# Side-chain requirements of a minibinder against a MarR family regulator

The target was a MarR family transcriptional regulator from Sphingomonadaceae, or possibly one domain of it.

Target sequence: MQPTIPAPDDKKQTARSYPHPFQGAGHTEARQVPVLLHRARDAMATRMRLIFDPYNLTDPQWRVLRLLSIEDEIDAADLAARAFLLGPSLSRIVRHLSERGLILRRASKEDARRYLHAITPAGMKLVREIVPQFDPLYERIERELGIKDLQRLNATMERLAEILSETP

Its site spanned helices, strands and loops, and the starting binder was a helical protein of 87 residues.

Starting binder: SPESAARAAELMAQIIAVLERVVPPGDGRGQERIESARRALEEYRKAVEEGDEELQEFYKGRFARVSRQAAPDSEEVKELIRQLLAQ

The two are predicted to dock like this:
Amino acid sequence: MQPTIPAPDDKKQTARSYPHPFQGAGHTEARQVPVLLHRARDAMATRMRLIFDPYNLTDPQWRVLRLLSIEDEIDAADLAARAFLLGPSLSRIVRHLSERGLILRRASKEDARRYLHAITPAGMKLVREIVPQFDPLYERIERELGIKDLQRLNATMERLAEILSETP
Amino acid sequence: SPESAARAAELMAQIIAVLERVVPPGDGRGQERIESARRALEEYRKAVEEGDEELQEFYKGRFARVSRQAAPDSEEVKELIRQLLAQ
Repeated sequence: MQPTIPAPDDKKQTARSYPHPFQGAGHTEARQVPVLLHRARDAMATRMRLIFDPYNLTDPQWRVLRLLSIEDEIDAADLAARAFLLGPSLSRIVRHLSERGLILRRASKEDARRYLHAITPAGMKLVREIVPQFDPLYERIERELGIKDLQRLNATMERLAEILSETP
Repeated sequence: SPESAARAAELMAQIIAVLERVVPPGDGRGQERIESARRALEEYRKAVEEGDEELQEFYKGRFARVSRQAAPDSEEVKELIRQLLAQ
């Protein structure tokens, strides 16, 4: 009797026909989540790079600059957490953006050892130039997935993040 | 316009007064945001005196952002910011 790929045919393209390390464990749908999140994230990042690469911005640099255009005067710990960056990575990004005149730092009046990061007029002007260029990408996603599927996707991702953030 | 700039400065002063009322003295981060708002208003007024419309819009924007952060749950602050940004 030949070994078979796990039952739903919808997994043929992601499954292997060898002893899968998780063979027999169940949870077939949940096991796909990490891979599918990675693939979707990479596909999105590839499209977004086409928009900000001409401005000599990397993805993490764009994330920091964009965040400061929405919430201003943020300390390093908050900025790193909100931008999904480790402290050393944030420090390098802040230095580069500051050298370009797109952001600046000032010492907190409450604690001179704490620095607040702020966008500059040049930084805001750049963000305002770049942001509308994402509209065709968002319009394509909305058109090709449909509003209802997109809303369901967003709600599901939010719920997943909540589940994973709770102590078991 | 000069009328719009005067209205905006008046709204900024009103927002600061509300923030001083609703942000507790012991909320260090909130008090820091109020100081940032005061500085943004000062810079806004300088930009108006210098006729620099681009900086007027920039500091009005900063004022709105830091004020929102100081009292994120205040409906009064949210409404006044909406009026400010309409100027």

On the target, an acidic edge (E71, D72, E73) lay alongside a largely basic region (R106, K109, R114), with L116 nearby and a mostly nonpolar patch formed by I119, T120, P121 and M124. Binder helix 2 faced the basic region and E73, while helix 3 covered the patch, E71 and D72.

All structures and effects reported here were computed, and none was measured. Each variant carried substitutions in the binder and was compared with the working design, the best obtained up to that point.

## Helices 2 and 3 across the site

R29K/F58Y/Q69Y probably left the binder holding the target far less tightly. Originally, R29 had paired with target D78, F58 had rested on the nonpolar patch, and Q69 had touched target E71 and hydrogen-bonded to the D72 backbone. Tyrosine would add a polar hydroxyl at 58 and bulk at 69, but no reliable complex emerged, and the loss could not be assigned to one substitution.

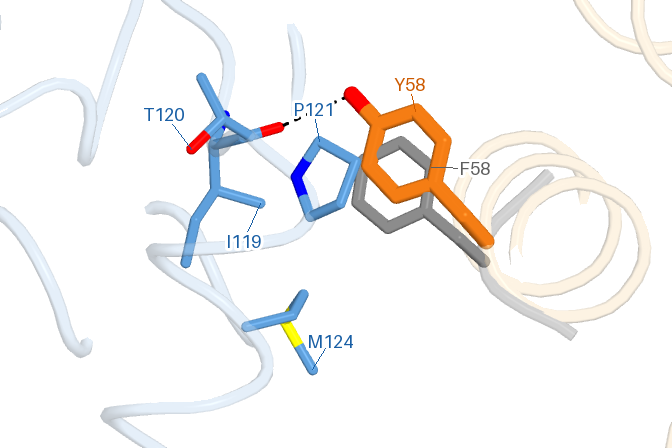
F58Y beside target I119, T120, P121 and M124, with the old side chain gray, the new one orange and target residues blue. In every panel, a dashed line is a polar contact in that particular model; the text follows the consensus of the predictions, so the two can differ.

Variant G28I/E32L/F58V was predicted to be strongly affinity-lowering, and its placement was uncertain. G28 had only grazed target E110, whereas E32 had hydrogen-bonded to target S108, paired with R114 and leaned on L116. Leucine could supply neither polar interaction, and valine would cover less of the patch than F58, so either may have contributed.

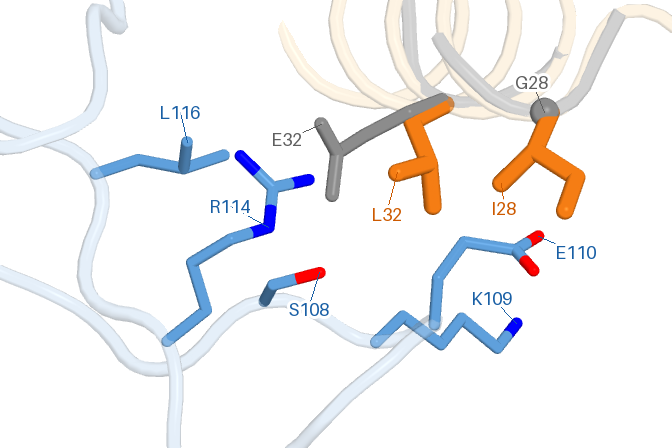
E32L and G28I, laid onto the earlier design's pose, near target S108, E110, R114 and L116.

Given E32Q/E54W/F58Y, the binder was likely to bind much worse. The variant neutralized E32, placed a large ring where E54 had just reached target K125, and again added a hydroxyl to F58. Without a dependable bound structure, their separate effects remained unknown.

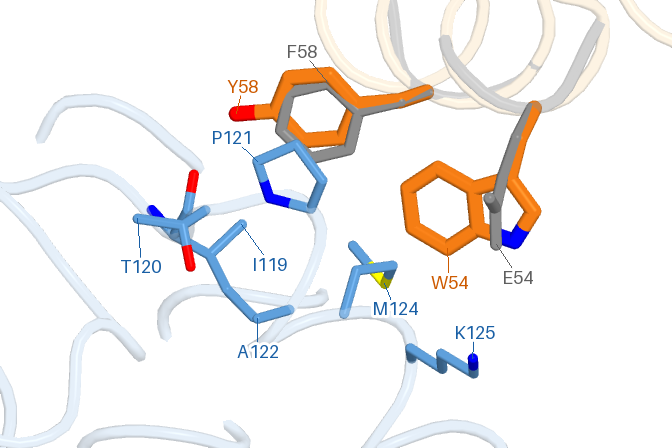
F58Y and E54W, laid onto the earlier design's pose, near target I119, P121, M124 and K125.

Against the working design, E32R/F58M/R65Y was computed to be negative for binding. The binder shifted on the target. R32 kept contact with target L116 but lacked the polar links to S108 and R114, and M58 lay against target M124 and R128, away from most of the patch. Y65 still touched target I70 but lost the salt bridge R65 had made with D72. Binder S36 exchanged its hydrogen bonds with target E73 and R106 for one with D72, and binder R33 paired with target E71, apparently without making up the deficit.

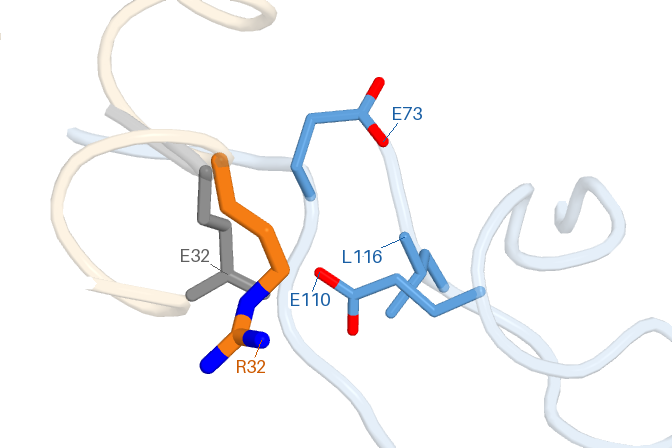
E32R, with the old binder laid onto the new pose, near target E73, E110 and L116.

S36K/R39E/F58I was evaluated next, and the prediction was strongly unfavorable, with no credible binding mode. Lysine replaced the small serine that bridged target E73 and R106, glutamate reversed the charge of R39, which had paired with target E73, and isoleucine removed the ring from the patch. Any of these could have been responsible.

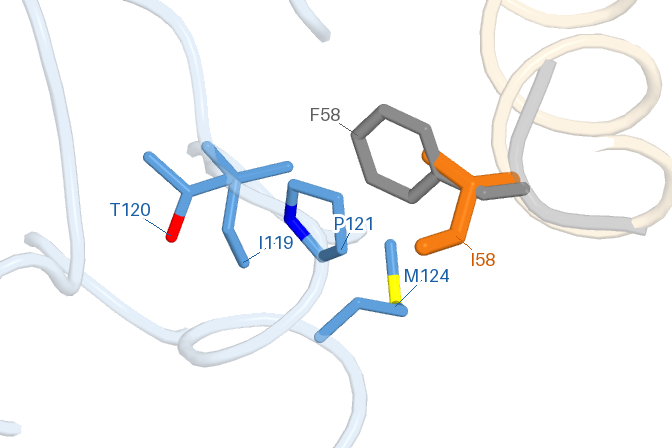
F58I, laid onto the earlier design's pose, beside target I119, T120, P121 and M124.

## Helix 2 and the basic region

E32Q alone probably weakened binding. Glutamine retained the contact with target L116, but the salt bridge to R114 became a neutral hydrogen bond and the bond to S108 disappeared. Elsewhere, binder R62 gained a pairing with target E73 and Q69 released the target D72 backbone. Because the two side chains are nearly the same shape, the result suggested that the carboxylate itself suited this site.

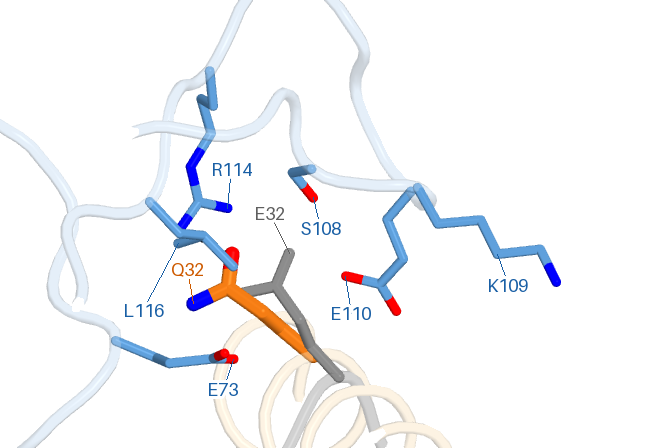
E32Q among target S108, K109, E110, R114 and L116.

Variant S36R was classed by the prediction as sharply affinity-lowering. Serine had hydrogen-bonded to target E73 and R106, whereas the arginine variant could not be placed with confidence. Although arginine might pair with E73, it would also bring positive charge close to R106, a plausible source of the penalty.

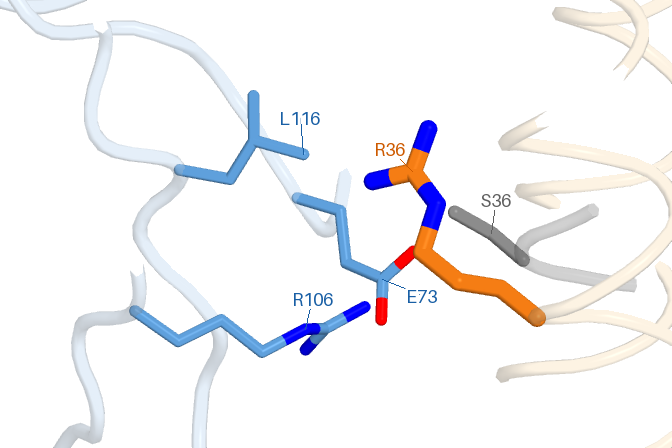
S36R near target E73, R106 and L116.

With E32Y, the binder was expected to bind far worse, and no trustworthy complex was obtained. Tyrosine, like glutamine, lacked the charge that complemented target R114. Its rigid ring may also have fitted poorly between target S108 and L116, which could explain the larger loss.

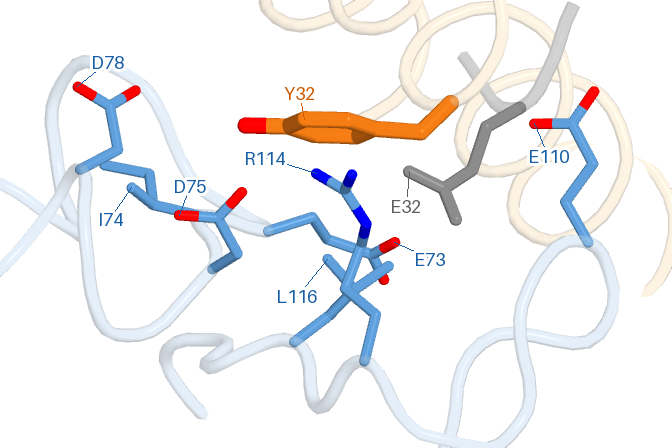
E32Y near target E73, D75, E110, R114 and L116.

The computed outcome for E32K/F58L/V66K was heavily negative for binding, again without a settled orientation. Lysine at 32 would face target R114 with the same charge, leucine would offer the patch less surface than F58, and V66 had only brushed target D72 and E73. The result fitted a preference for acid at 32 without isolating it.

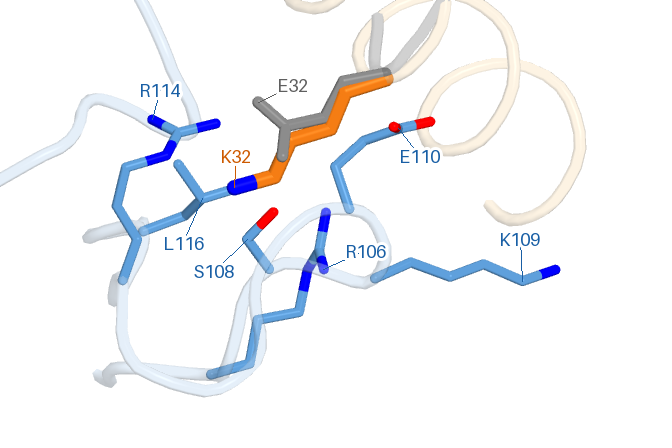
E32K, laid onto the earlier design's pose, near target R106, S108, K109 and R114.

For R39D, the predicted effect on binding was favorable. R39 had paired with target E73 but sat near the similarly charged R106. Aspartate gave up that pairing and formed a salt bridge with target K109. Meanwhile, binder E32 left target L116, settled against S108 and hydrogen-bonded to the backbone of K109 and E110. Relief of repulsion and a closer fit to this loop plausibly explained the gain, and R39D entered the working design.

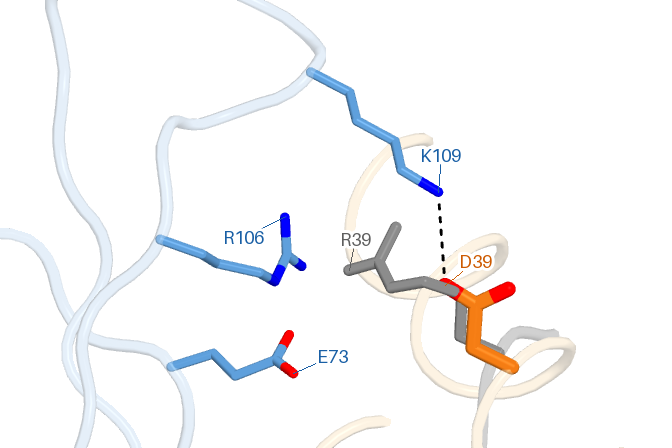
R39D near target E73, R106 and K109.

## Helix 1 and the central interface

P2A probably left the binder holding the target about as tightly. Neither proline nor alanine made a lasting target contact from this position in helix 1, consistent with the lack of effect. The substitution was not retained.

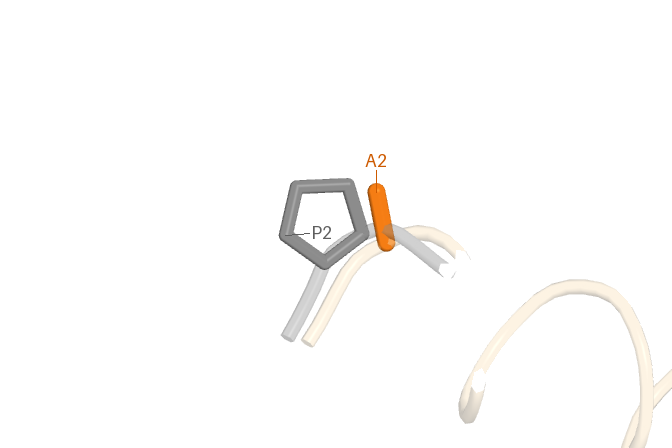
P2A, with no target residue close enough to be drawn.

Variant S36P/F58Y/Q69N was predicted to lower affinity greatly and gave no reliable bound arrangement. Proline would remove the hydroxyl that engaged target E73 and R106 and might distort helix 2. Tyrosine again added polarity at the patch, and the shorter asparagine might not reach the target D72 backbone. These possibilities could not be separated.

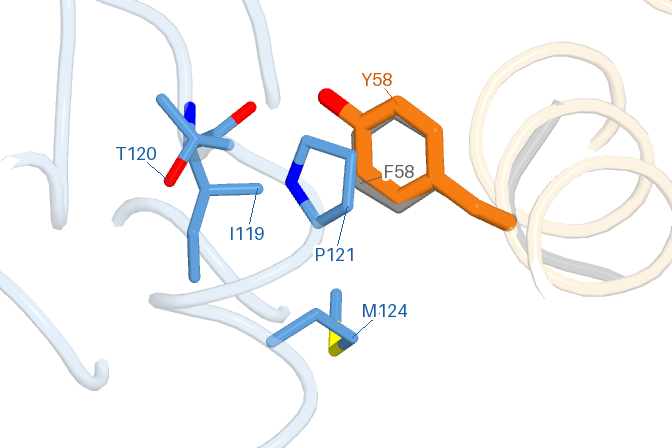
F58Y, laid onto the earlier design's pose, beside target I119, T120, P121 and M124.

Given S36K alone, the binder was likely to bind much worse. The serine's hydrogen bonds to target E73 and R106 had no identifiable replacement, because the complex was too uncertain to interpret. Together with S36R, this suggested that a long cation was poorly tolerated beside target R106.

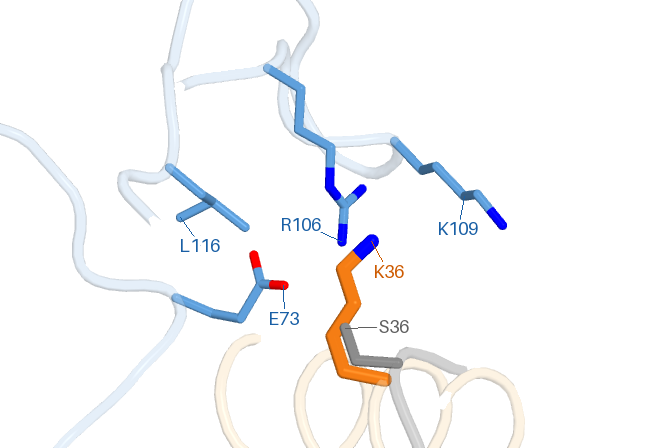
S36K near target E73, R106, K109 and L116.

## The acidic edge

Relative to the working design, R65F was computed to be strongly negative for binding. Arginine had lain against target I70 and D72 and formed a salt bridge with D72. Phenylalanine lost I70 and pressed on the acidic E71 and D72 without offsetting their charge, a likely mismatch. Binder D39 also lost target K109, E32 lost the E110 backbone and Q69 lost E71. Binder E32 regained target L116 and R33 paired with E73, apparently to little avail.

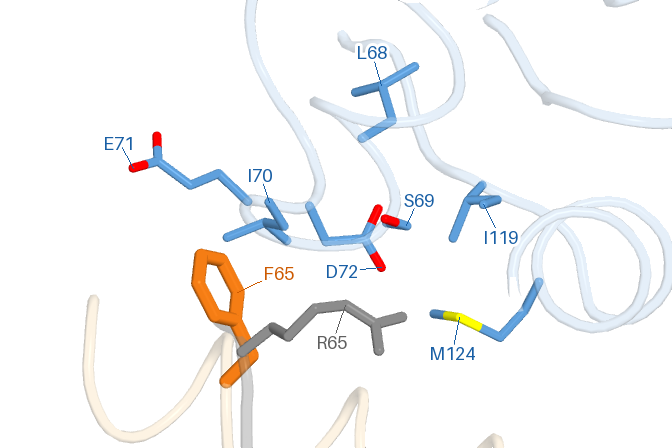
R65F near target I70, E71 and D72.

R62K was evaluated, and the predicted call was favorable. Arginine had paired with target D72 and hydrogen-bonded to the I119 backbone. Lysine relinquished the backbone bond but paired with both D72 and E73, perhaps placing its charge better along the edge. The gain came although binder R29 and E32 lost their salt bridges to target D78 and R114, respectively, so those pairings were apparently not indispensable. R62K joined R39D in the working design.

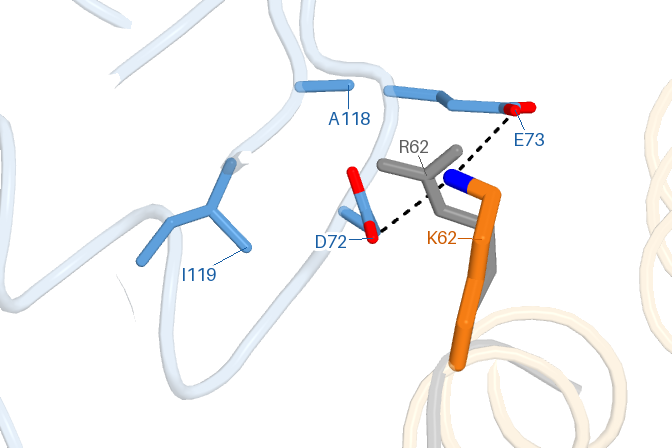
R62K near target D72, E73, A118 and I119.

S36F/F63L/S74D probably tightened binding. F36 traded the serine's hydrogen bonds for packing against target E73 and L116, while binder positions 63 and 74 had no persistent target contact before or after. Binder E32 recovered its salt bridge with target R114, and K62 nestled against E73. An uncharged ring covering L116 was the most direct explanation, and suggested that bulk alone had not caused the penalties from arginine and lysine at 36. F36 was not tested alone, however, and indirect effects of the other substitutions remained possible. All three were carried forward.

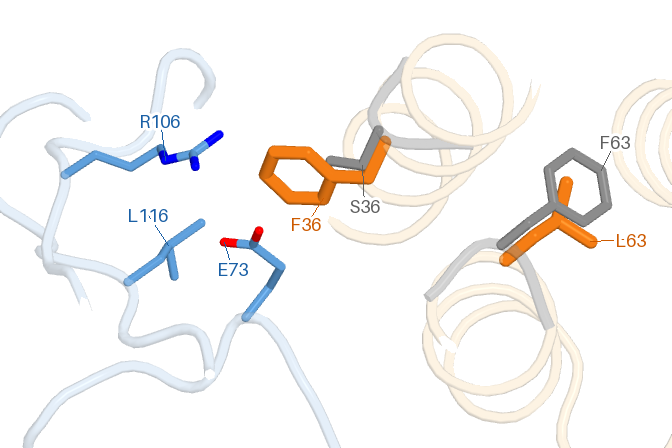
S36F and F63L, with target E73, R106 and L116.

## The assembled interface

The best design carried S36F/R39D/R62K/F63L/S74D. It had a confidently modelled interface and was predicted to bind far better than the starting binder.

Final binder: SPESAARAAELMAQIIAVLERVVPPGDGRGQERIEFARDALEEYRKAVEEGDEELQEFYKGKLARVSRQAAPDDEEVKELIRQLLAQ

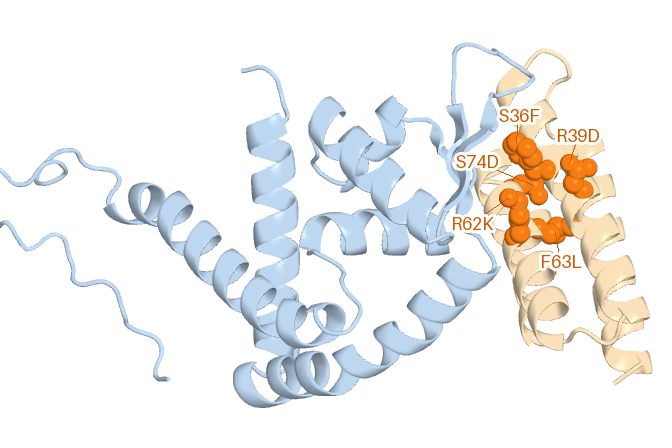
The whole final complex, with the target pale blue, the binder pale orange and side chains that differ from the start shown as orange spheres.

## What the target wants from a binder

On binder helix 2, the predictions favored glutamate at 32, where it engaged target S108, R114 and the K109–E110 backbone. Aspartate was preferred to arginine at 39, although its salt bridge with target K109 did not persist in the final model, making removal of the cation a plausible lasting benefit. Position 36 accommodated serine or, in the best design, phenylalanine against target E73 and L116.

On helix 3, the predictions favored cations facing the acidic edge: lysine at 62 for target D72 and E73, and arginine at 65 for I70 and D72. Binder Q69 and R33 added hydrogen bonds to the backbone of that edge, and L55 and F58 covered the nonpolar patch. Every variant replacing F58 was predicted to bind worse, but each also carried other substitutions, so the case for phenylalanine there remained indirect.

The changes most clearly disfavored by the predictions were lysine or arginine at 36, loss of the carboxylate at 32, and an aromatic ring in place of the charge at 65.